# Side chains at the interface of a minibinder and tRNA pseudouridine synthase A

The starting design is a helical minibinder of 89 residues that rests its second and third helices against bacterial tRNA pseudouridine synthase A. All structures and binding effects described here are computed, and none has been measured.

Target sequence: MNRYFIKLAYNGRNYHGWQSQQNAHSVQDELEKCLSFKLRENIKISGCGRTDTGVHAREYFAHFDSIAHFDEKTKSDFINRLNIFLPSDIVVYDLYHVKNEANARFDALSRTYKYYISRKKNPFKNDTSFYVYGNLDLDAMTKATNLLFEYSDFTSFSKLHSQTNNNLCNILEAKWIDSDSMLVFEITANRFLRNMVRAITGTLLEVGQGKLSLDGFKNVIEARNRERAGFSVPAHALFLEKVIYPDDLFHY

Starting binder sequence: HVSPAAVREAKRYLRRFEREIDRAERLARRGERSDNERIRNKAAFLLTLAKYLFYLIRADVTNLSPDQARFLIRMLRRQARDLIEEIRR

Modelled complex:
Amino acid sequence: MNRYFIKLAYNGRNYHGWQSQQNAHSVQDELEKCLSFKLRENIKISGCGRTDTGVHAREYFAHFDSIAHFDEKTKSDFINRLNIFLPSDIVVYDLYHVKNEANARFDALSRTYKYYISRKKNPFKNDTSFYVYGNLDLDAMTKATNLLFEYSDFTSFSKLHSQTNNNLCNILEAKWIDSDSMLVFEITANRFLRNMVRAITGTLLEVGQGKLSLDGFKNVIEARNRERAGFSVPAHALFLEKVIYPDDLFHY
Amino acid sequence: HVSPAAVREAKRYLRRFEREIDRAERLARRGERSDNERIRNKAAFLLTLAKYLFYLIRADVTNLSPDQARFLIRMLRRQARDLIEEIRR
Repeated sequence: MNRYFIKLAYNGRNYHGWQSQQNAHSVQDELEKCLSFKLRENIKISGCGRTDTGVHAREYFAHFDSIAHFDEKTKSDFINRLNIFLPSDIVVYDLYHVKNEANARFDALSRTYKYYISRKKNPFKNDTSFYVYGNLDLDAMTKATNLLFEYSDFTSFSKLHSQTNNNLCNILEAKWIDSDSMLVFEITANRFLRNMVRAITGTLLEVGQGKLSLDGFKNVIEARNRERAGFSVPAHALFLEKVIYPDDLFHY
Repeated sequence: HVSPAAVREAKRYLRRFEREIDRAERLARRGERSDNERIRNKAAFLLTLAKYLFYLIRADVTNLSPDQARFLIRMLRRQARDLIEEIRR
């Protein structure tokens, strides 16, 4: 058995997220079906994390085990065959032979998300951005964003239960980029809780709208209370942008 | 957007702390073998950060500022102290 990491991207619009679920069409389902057919094996794949229904991935990793062996030419041919058969909203970029203990979820050092807020109405960007009308106090939003670095417990921004030993998140980077009528929230952490980025972004928008003070934002984080679930921003503007692994994982 | 000169400065800063990052990694690997769940969780938390710092030093990154580098070293130190305190309890 050989372990492989597979690098891919997908438009999440027509999927109920990455993770396979009963009575829901997922990206995992499509990729497992394709790999199983092309390899003539019963392939089970494990992703680097869950993504919500409608969330996109510019860069996503998963691992699987197979008896197949690839050199550079047969790898390239295999990737081409995968991309021919996959739906148009999924593309495979690369395949890496890795150590058998390598794990796409647990070995990831960081994940970066981008959330796209359109400041001007644009019918050609509706599918991948969230139009927000009105003034936003970007200075206040930036100050509130910087408060994220003072905490490790982000239970208030999760749909999951109370904090446990697995609720710790290292916020490694968080910033707003304002360019060409597009306001982009970029956040990097070692891991995220379910719905966390969308909830943080929605709460930061409330700060920008003057509906929530900086002290109020601090109190939201410290409350460890999921009352904020109803203010999550739409999924279609959220992209998993990048996943970082230790460099030696891919040079096995 | 970070200038190439600022990225070079940030990486130079991180490299000055390479021994400290290495010590934190070794401490974290010991903590991961502990029977105590709180120690294991703090150790995993620190280990991921130490590995990320080594990635930033070694990889061709384009978006690392000197302020971010200084912040990450402060975070490493705080997490290392927290782990040591938990072990000593």

Binder helix 2 spans two kinds of target surface. Toward one end it meets loops, where its Glu37 forms a hydrogen bond with target Asn165. Its Phe45 lies against target Ser152, Leu168, Cys169 and Asn170, with a backbone hydrogen bond to the last of these. Farther along, the helix crosses strands: binder Thr48 and Lys51 rest on target Leu109, binder Tyr52 on target Ser110 and Leu172, and binder Tyr55 on target Leu109 and Ile244.

From binder helix 3, Phe71 meets Phe149 in a target helix, and Gln79 forms a hydrogen bond with target Asn170. Each step below makes one edit to the baseline, meaning the best design up to that point, and is judged against it.

## Helix 2 along the target's loops and strands

The first step puts leucine in place of binder Lys42, and predicted affinity is essentially unchanged. The lysine has no consistent partner on the target, and the leucine only grazes target Leu168. A nonpolar side chain generally helps by becoming buried, and this contact is probably too glancing to matter. The baseline keeps Lys42.

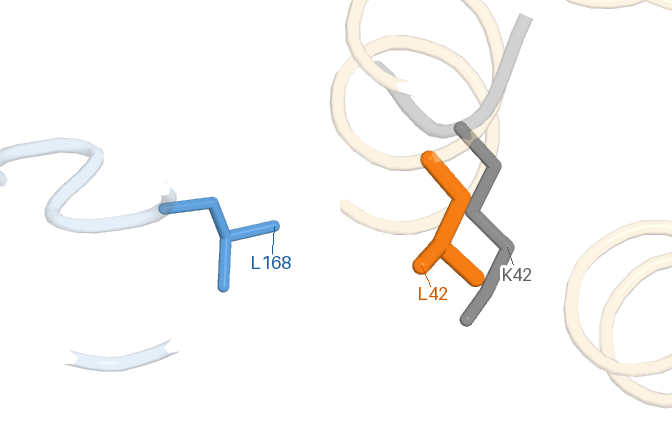
Leucine in place of binder Lys42 near target Leu168, with the old side chain in gray, the new one in orange and the target residue in blue. Here and below, any dashes link polar atoms that lie close in one sampled model; the text follows the consensus of the predictions, so the two can differ.

Serine in place of binder Tyr52 is predicted to impair binding severely. The tyrosine lies across Ser110 and Leu172 on the target's strands, whereas the serine variant cannot be placed reliably on the target. Serine retains a hydroxyl but has neither the ring nor the reach, which suggests that a hydroxyl alone is not enough here. Tyr52 stays.

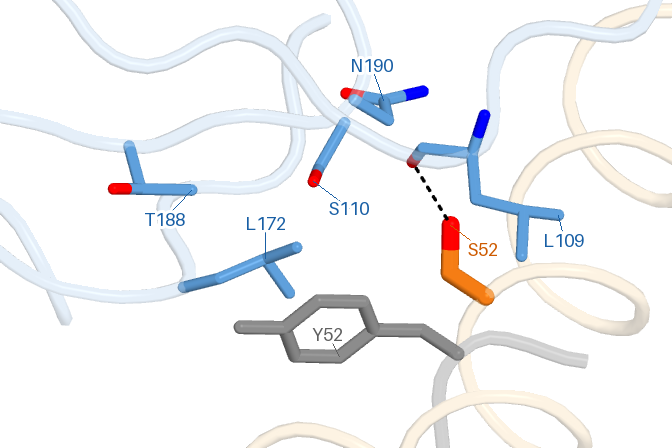
Serine in place of binder Tyr52, with target Leu109, Ser110, Leu172, Thr188 and Asn190.

With valine in place of binder Tyr52, predicted affinity falls sharply. Again there is no trustworthy bound arrangement from which to read new contacts. Valine is nonpolar, as target Leu172 is, but it is short and branches close to the backbone, so it probably cannot cover the surface that the ring does. The edit is set aside.

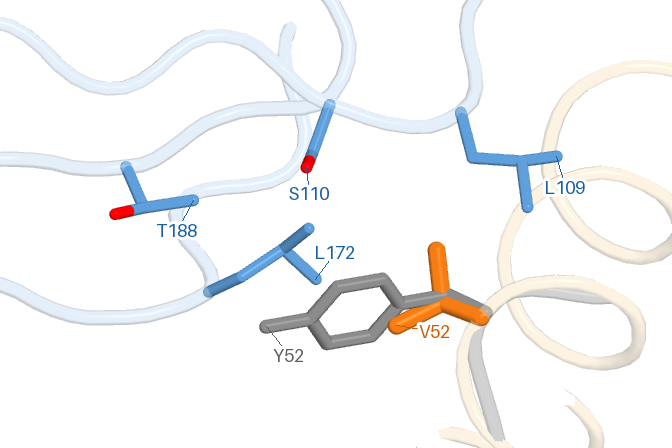
Valine in place of binder Tyr52, overlaid on the baseline's pose, with target Leu109, Ser110, Leu172 and Thr188.

## Helix 3 and the loop leading into it

Methionine in place of binder Phe71 is expected to enhance affinity. Both side chains lie against target Phe149, but the variant gains hydrogen bonds elsewhere on helix 3: binder Gln68 reaches the backbone of target Leu172, and binder Arg78 the backbone of target Phe149. A plausible reading is that flexible methionine preserves the nonpolar contact while letting the helix settle more favorably than a rigid ring allows. The Met71 design becomes the baseline.

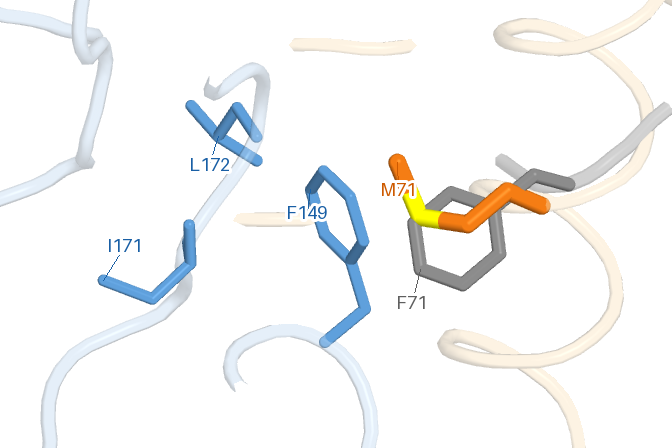
Methionine in place of binder Phe71, with target Phe149, Ile171 and Leu172.

The next step, aspartate in place of Ala59 in a binder loop, is predicted to destabilize the complex. The alanine makes only slight contact with target Asp247, and the aspartate brings a negative charge close to that same acidic residue. Repulsion is the likely cost, so even a position that contributes little contact can be sensitive to charge. The baseline retains Ala59.

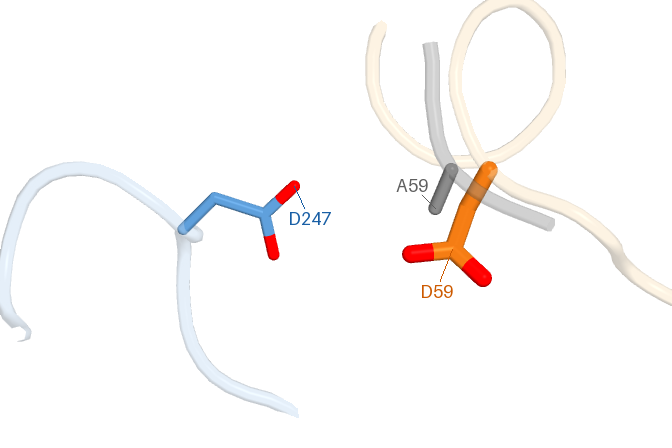
Aspartate in place of binder Ala59, with target Asp247.

Phenylalanine in place of binder Met75 is expected to reduce affinity greatly. Old and new side chains both rest against target Asn170, so the contacts do not explain the loss. The broad, rigid ring may fit poorly where methionine can bend, though that is conjecture. Met75 remains.

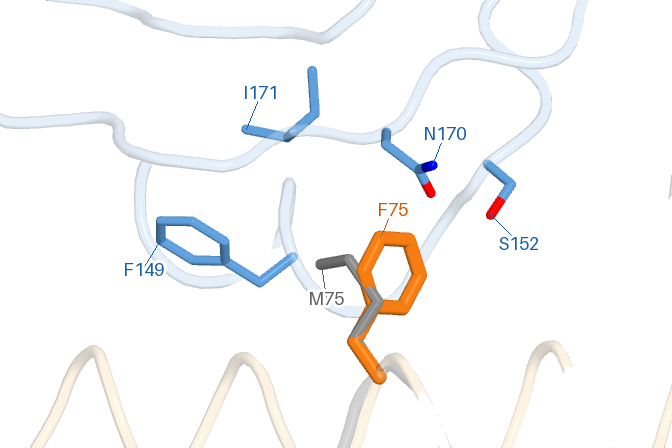
Phenylalanine in place of binder Met75, with target Phe149, Ser152, Asn170 and Ile171.

## The length of helix 2

Lysine in place of binder Tyr55 is predicted to destabilize the complex substantially. The tyrosine bridges target Leu109 and Ile244, both nonpolar strand residues, while the lysine variant has no dependable position on the target. A flexible, charged side chain is probably a poor cover for this patch, since it offers no flat face and its amino group is costly to remove from water. The edit is not carried forward.

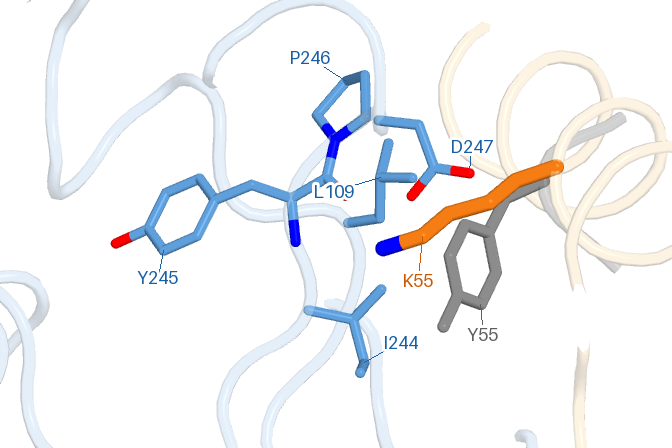
Lysine in place of binder Tyr55, overlaid on the baseline's pose, with target Leu109, Ile244, Tyr245, Pro246 and Asp247.

Arginine in place of binder Lys51 leaves predicted affinity about level. Either residue leans on target Leu109. Both have a hydrocarbon stem ending in a positive charge, and the leucine offers no polar side-chain group that might favor one tip over the other. Lys51 stays in the baseline.

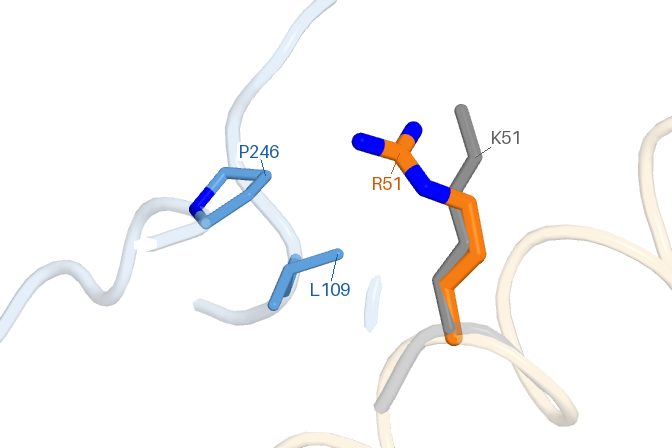
Arginine in place of binder Lys51, with target Leu109 and Pro246.

Glutamine in place of binder Arg38 is expected to have little effect on affinity. The arginine only brushes target Asn165, and the glutamine makes no lasting contact. A hydrogen bond appears elsewhere, between binder Asn63 and target Lys175, but brings no clear net benefit. Position 38 seems peripheral to the interface, and the arginine is kept.

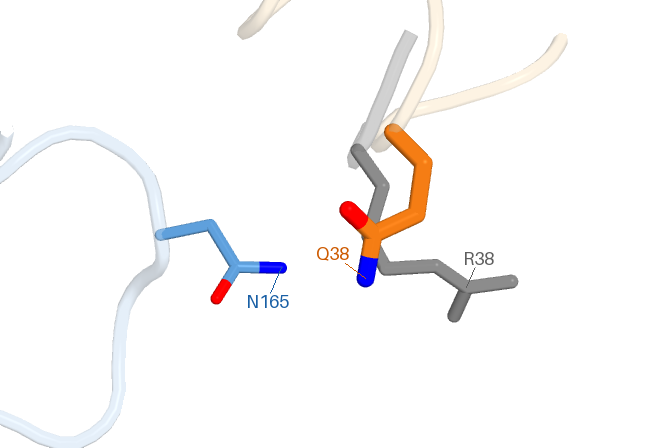
Glutamine in place of binder Arg38, with target Asn165.

Isoleucine in place of binder Tyr52 is predicted to impair binding by a wide margin. The variant's placement is too uncertain to show what becomes of the contacts with target Ser110 and Leu172. Isoleucine offers more nonpolar bulk than valine, yet it too fails to substitute for the ring. This points to the length and flat shape of tyrosine as the useful features, and the baseline is unchanged.

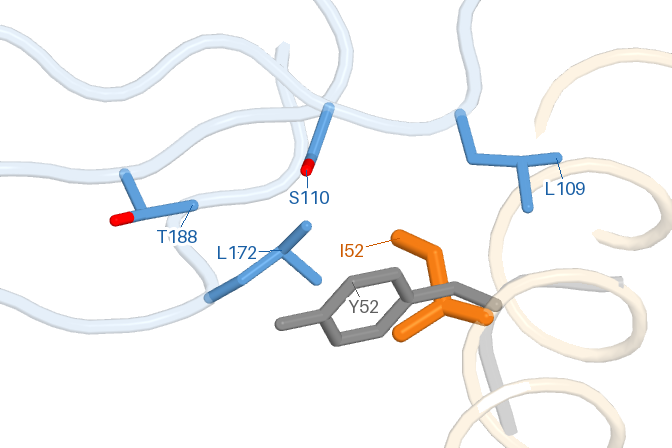
Isoleucine in place of binder Tyr52, overlaid on the baseline's pose, with target Leu109, Ser110, Leu172 and Thr188.

## Around target Leu172, Asn190 and Asn170

With proline in place of binder Leu72, predicted affinity falls. The leucine sits against target Leu172, but the proline does not maintain that contact, and the hydrogen bond from binder Gln68 to the backbone of target Leu172 also disappears. Proline lacks the amide hydrogen that a helix uses for its internal hydrogen bonds, so it may distort helix 3 as well as remove a nonpolar contact. Leu72 is retained.

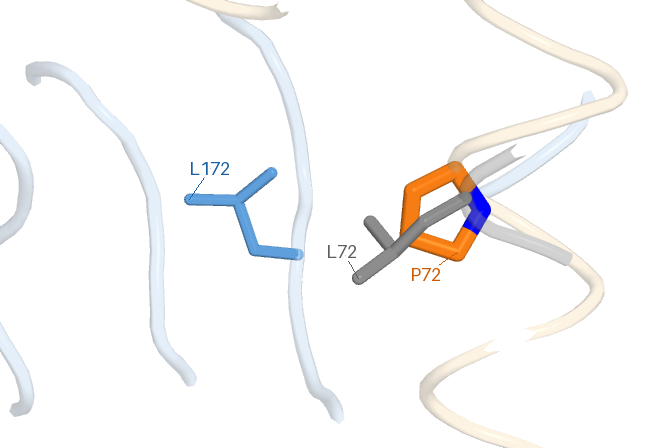
Proline in place of binder Leu72, with target Leu172.

Serine in place of binder Thr48 is predicted to improve binding. In the current baseline, the threonine only skims Asn190 in a target loop, whereas serine settles against that residue and forms a hydrogen bond with it. The two side chains differ by a methyl group, and removing it may allow a closer fit. Ser48 joins Met71 in the baseline.

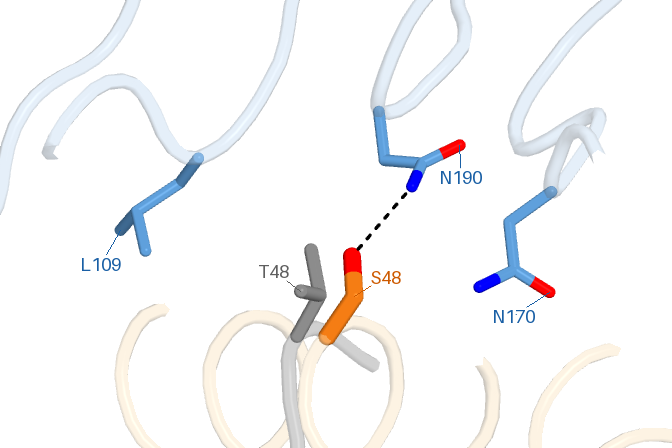
Serine in place of binder Thr48, with target Leu109, Asn170 and Asn190.

With alanine in place of binder Ser48, predicted affinity holds roughly steady. Alanine still nestles against target Asn190 but gives up the hydrogen bond. Meanwhile, binder Glu37 regains the hydrogen bond to target Asn165 seen in the starting design. Small size may therefore matter more at position 48 than the hydroxyl does, although the regained bond could be offsetting a loss. The baseline keeps Ser48.

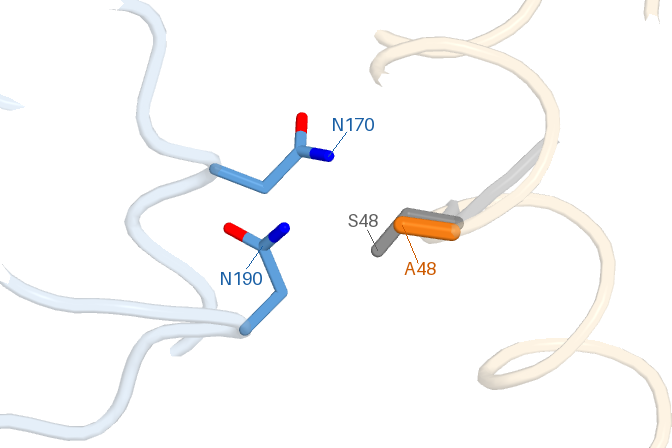
Alanine in place of binder Ser48, with target Asn170 and Asn190.

Leucine in place of binder Phe45 is predicted to stabilize the complex. Leucine gives up the ring's contact with target Ser152 but keeps those with target Leu168, Cys169 and Asn170, including the backbone hydrogen bond. On helix 3, binder Arg78 now also lies against target Glu150. The smaller nonpolar side chain may suit this loop better and let the neighboring helix adjust. Leu45 is carried forward.

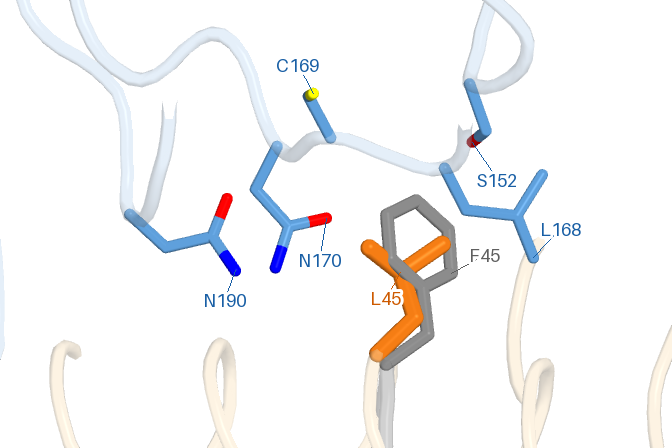
Leucine in place of binder Phe45, with target Ser152, Leu168, Cys169, Asn170 and Asn190.

Aspartate in place of binder Tyr52 is expected to reduce affinity steeply. Where the tyrosine covers target Ser110 and Leu172, the variant yields no reliable picture of the interface. Like serine, valine and isoleucine, aspartate lacks the ring and its reach, which is the simplest shared explanation. A charge beside target Leu172 could add to the penalty. Tyr52 stays.

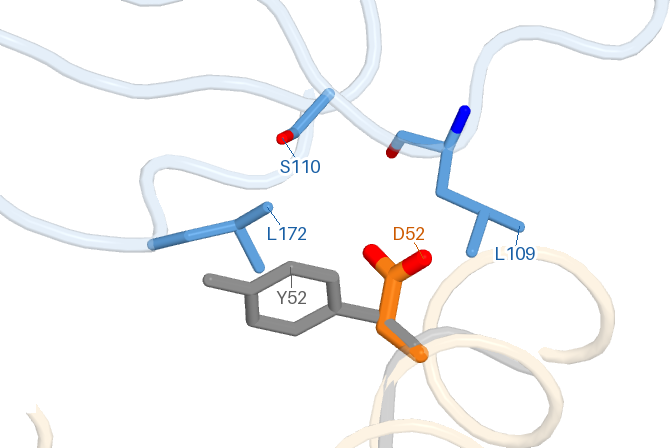
Aspartate in place of binder Tyr52, overlaid on the baseline's pose, with target Leu109, Ser110 and Leu172.

## The interface as a whole

The best design of the series has leucine in place of Phe45, serine in place of Thr48 and methionine in place of Phe71. Its predicted affinity is far above that of the starting design, and its interface is modelled with confidence.

Final binder sequence: HVSPAAVREAKRYLRRFEREIDRAERLARRGERSDNERIRNKAALLLSLAKYLFYLIRADVTNLSPDQARMLIRMLRRQARDLIEEIRR

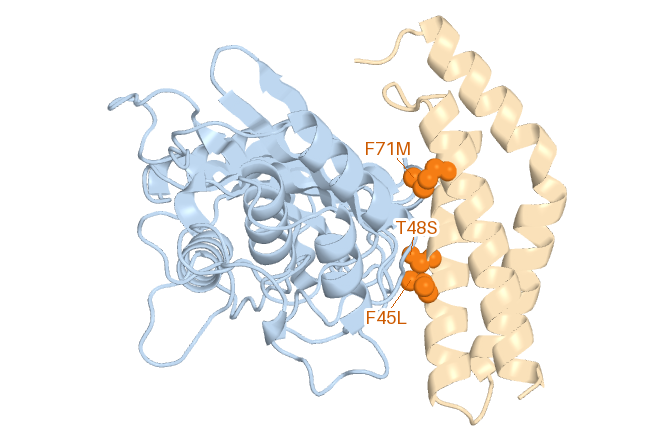
The final complex, with the target in pale blue, the binder in pale orange and the edited binder side chains Leu45, Ser48 and Met71 as orange spheres.

Over the target's strands, the predictions favor keeping the large aromatic side chains of binder helix 2: Tyr52 against target Ser110 and Leu172, and Tyr55 against target Leu109 and Ile244. Other aromatic residues are untested at these positions. At the target's loops, the predictions favor less bulk, with leucine at binder position 45 and a small residue, serine or alanine, at position 48 beside target Asn190.

On binder helix 3, they favor methionine over phenylalanine at positions 71 and 75, near target Phe149 and Asn170, and leucine at position 72 against target Leu172. Hydrogen bonds from binder Glu37, Gln68, Arg78 and Gln79 accompany these contacts, though no step tests them individually. Binder positions 38, 42 and 51 tolerate the edits tried without benefiting from them.

The binder edits that the predictions disfavor are shorter, nonaromatic side chains at position 52, lysine at 55, a negative charge at 59 beside target Asp247, proline within the helix at 72, and phenylalanine at 75. Overall, they favor a binder that covers the target's strands with broad rings and meets the neighboring loops and helix with smaller or more flexible side chains.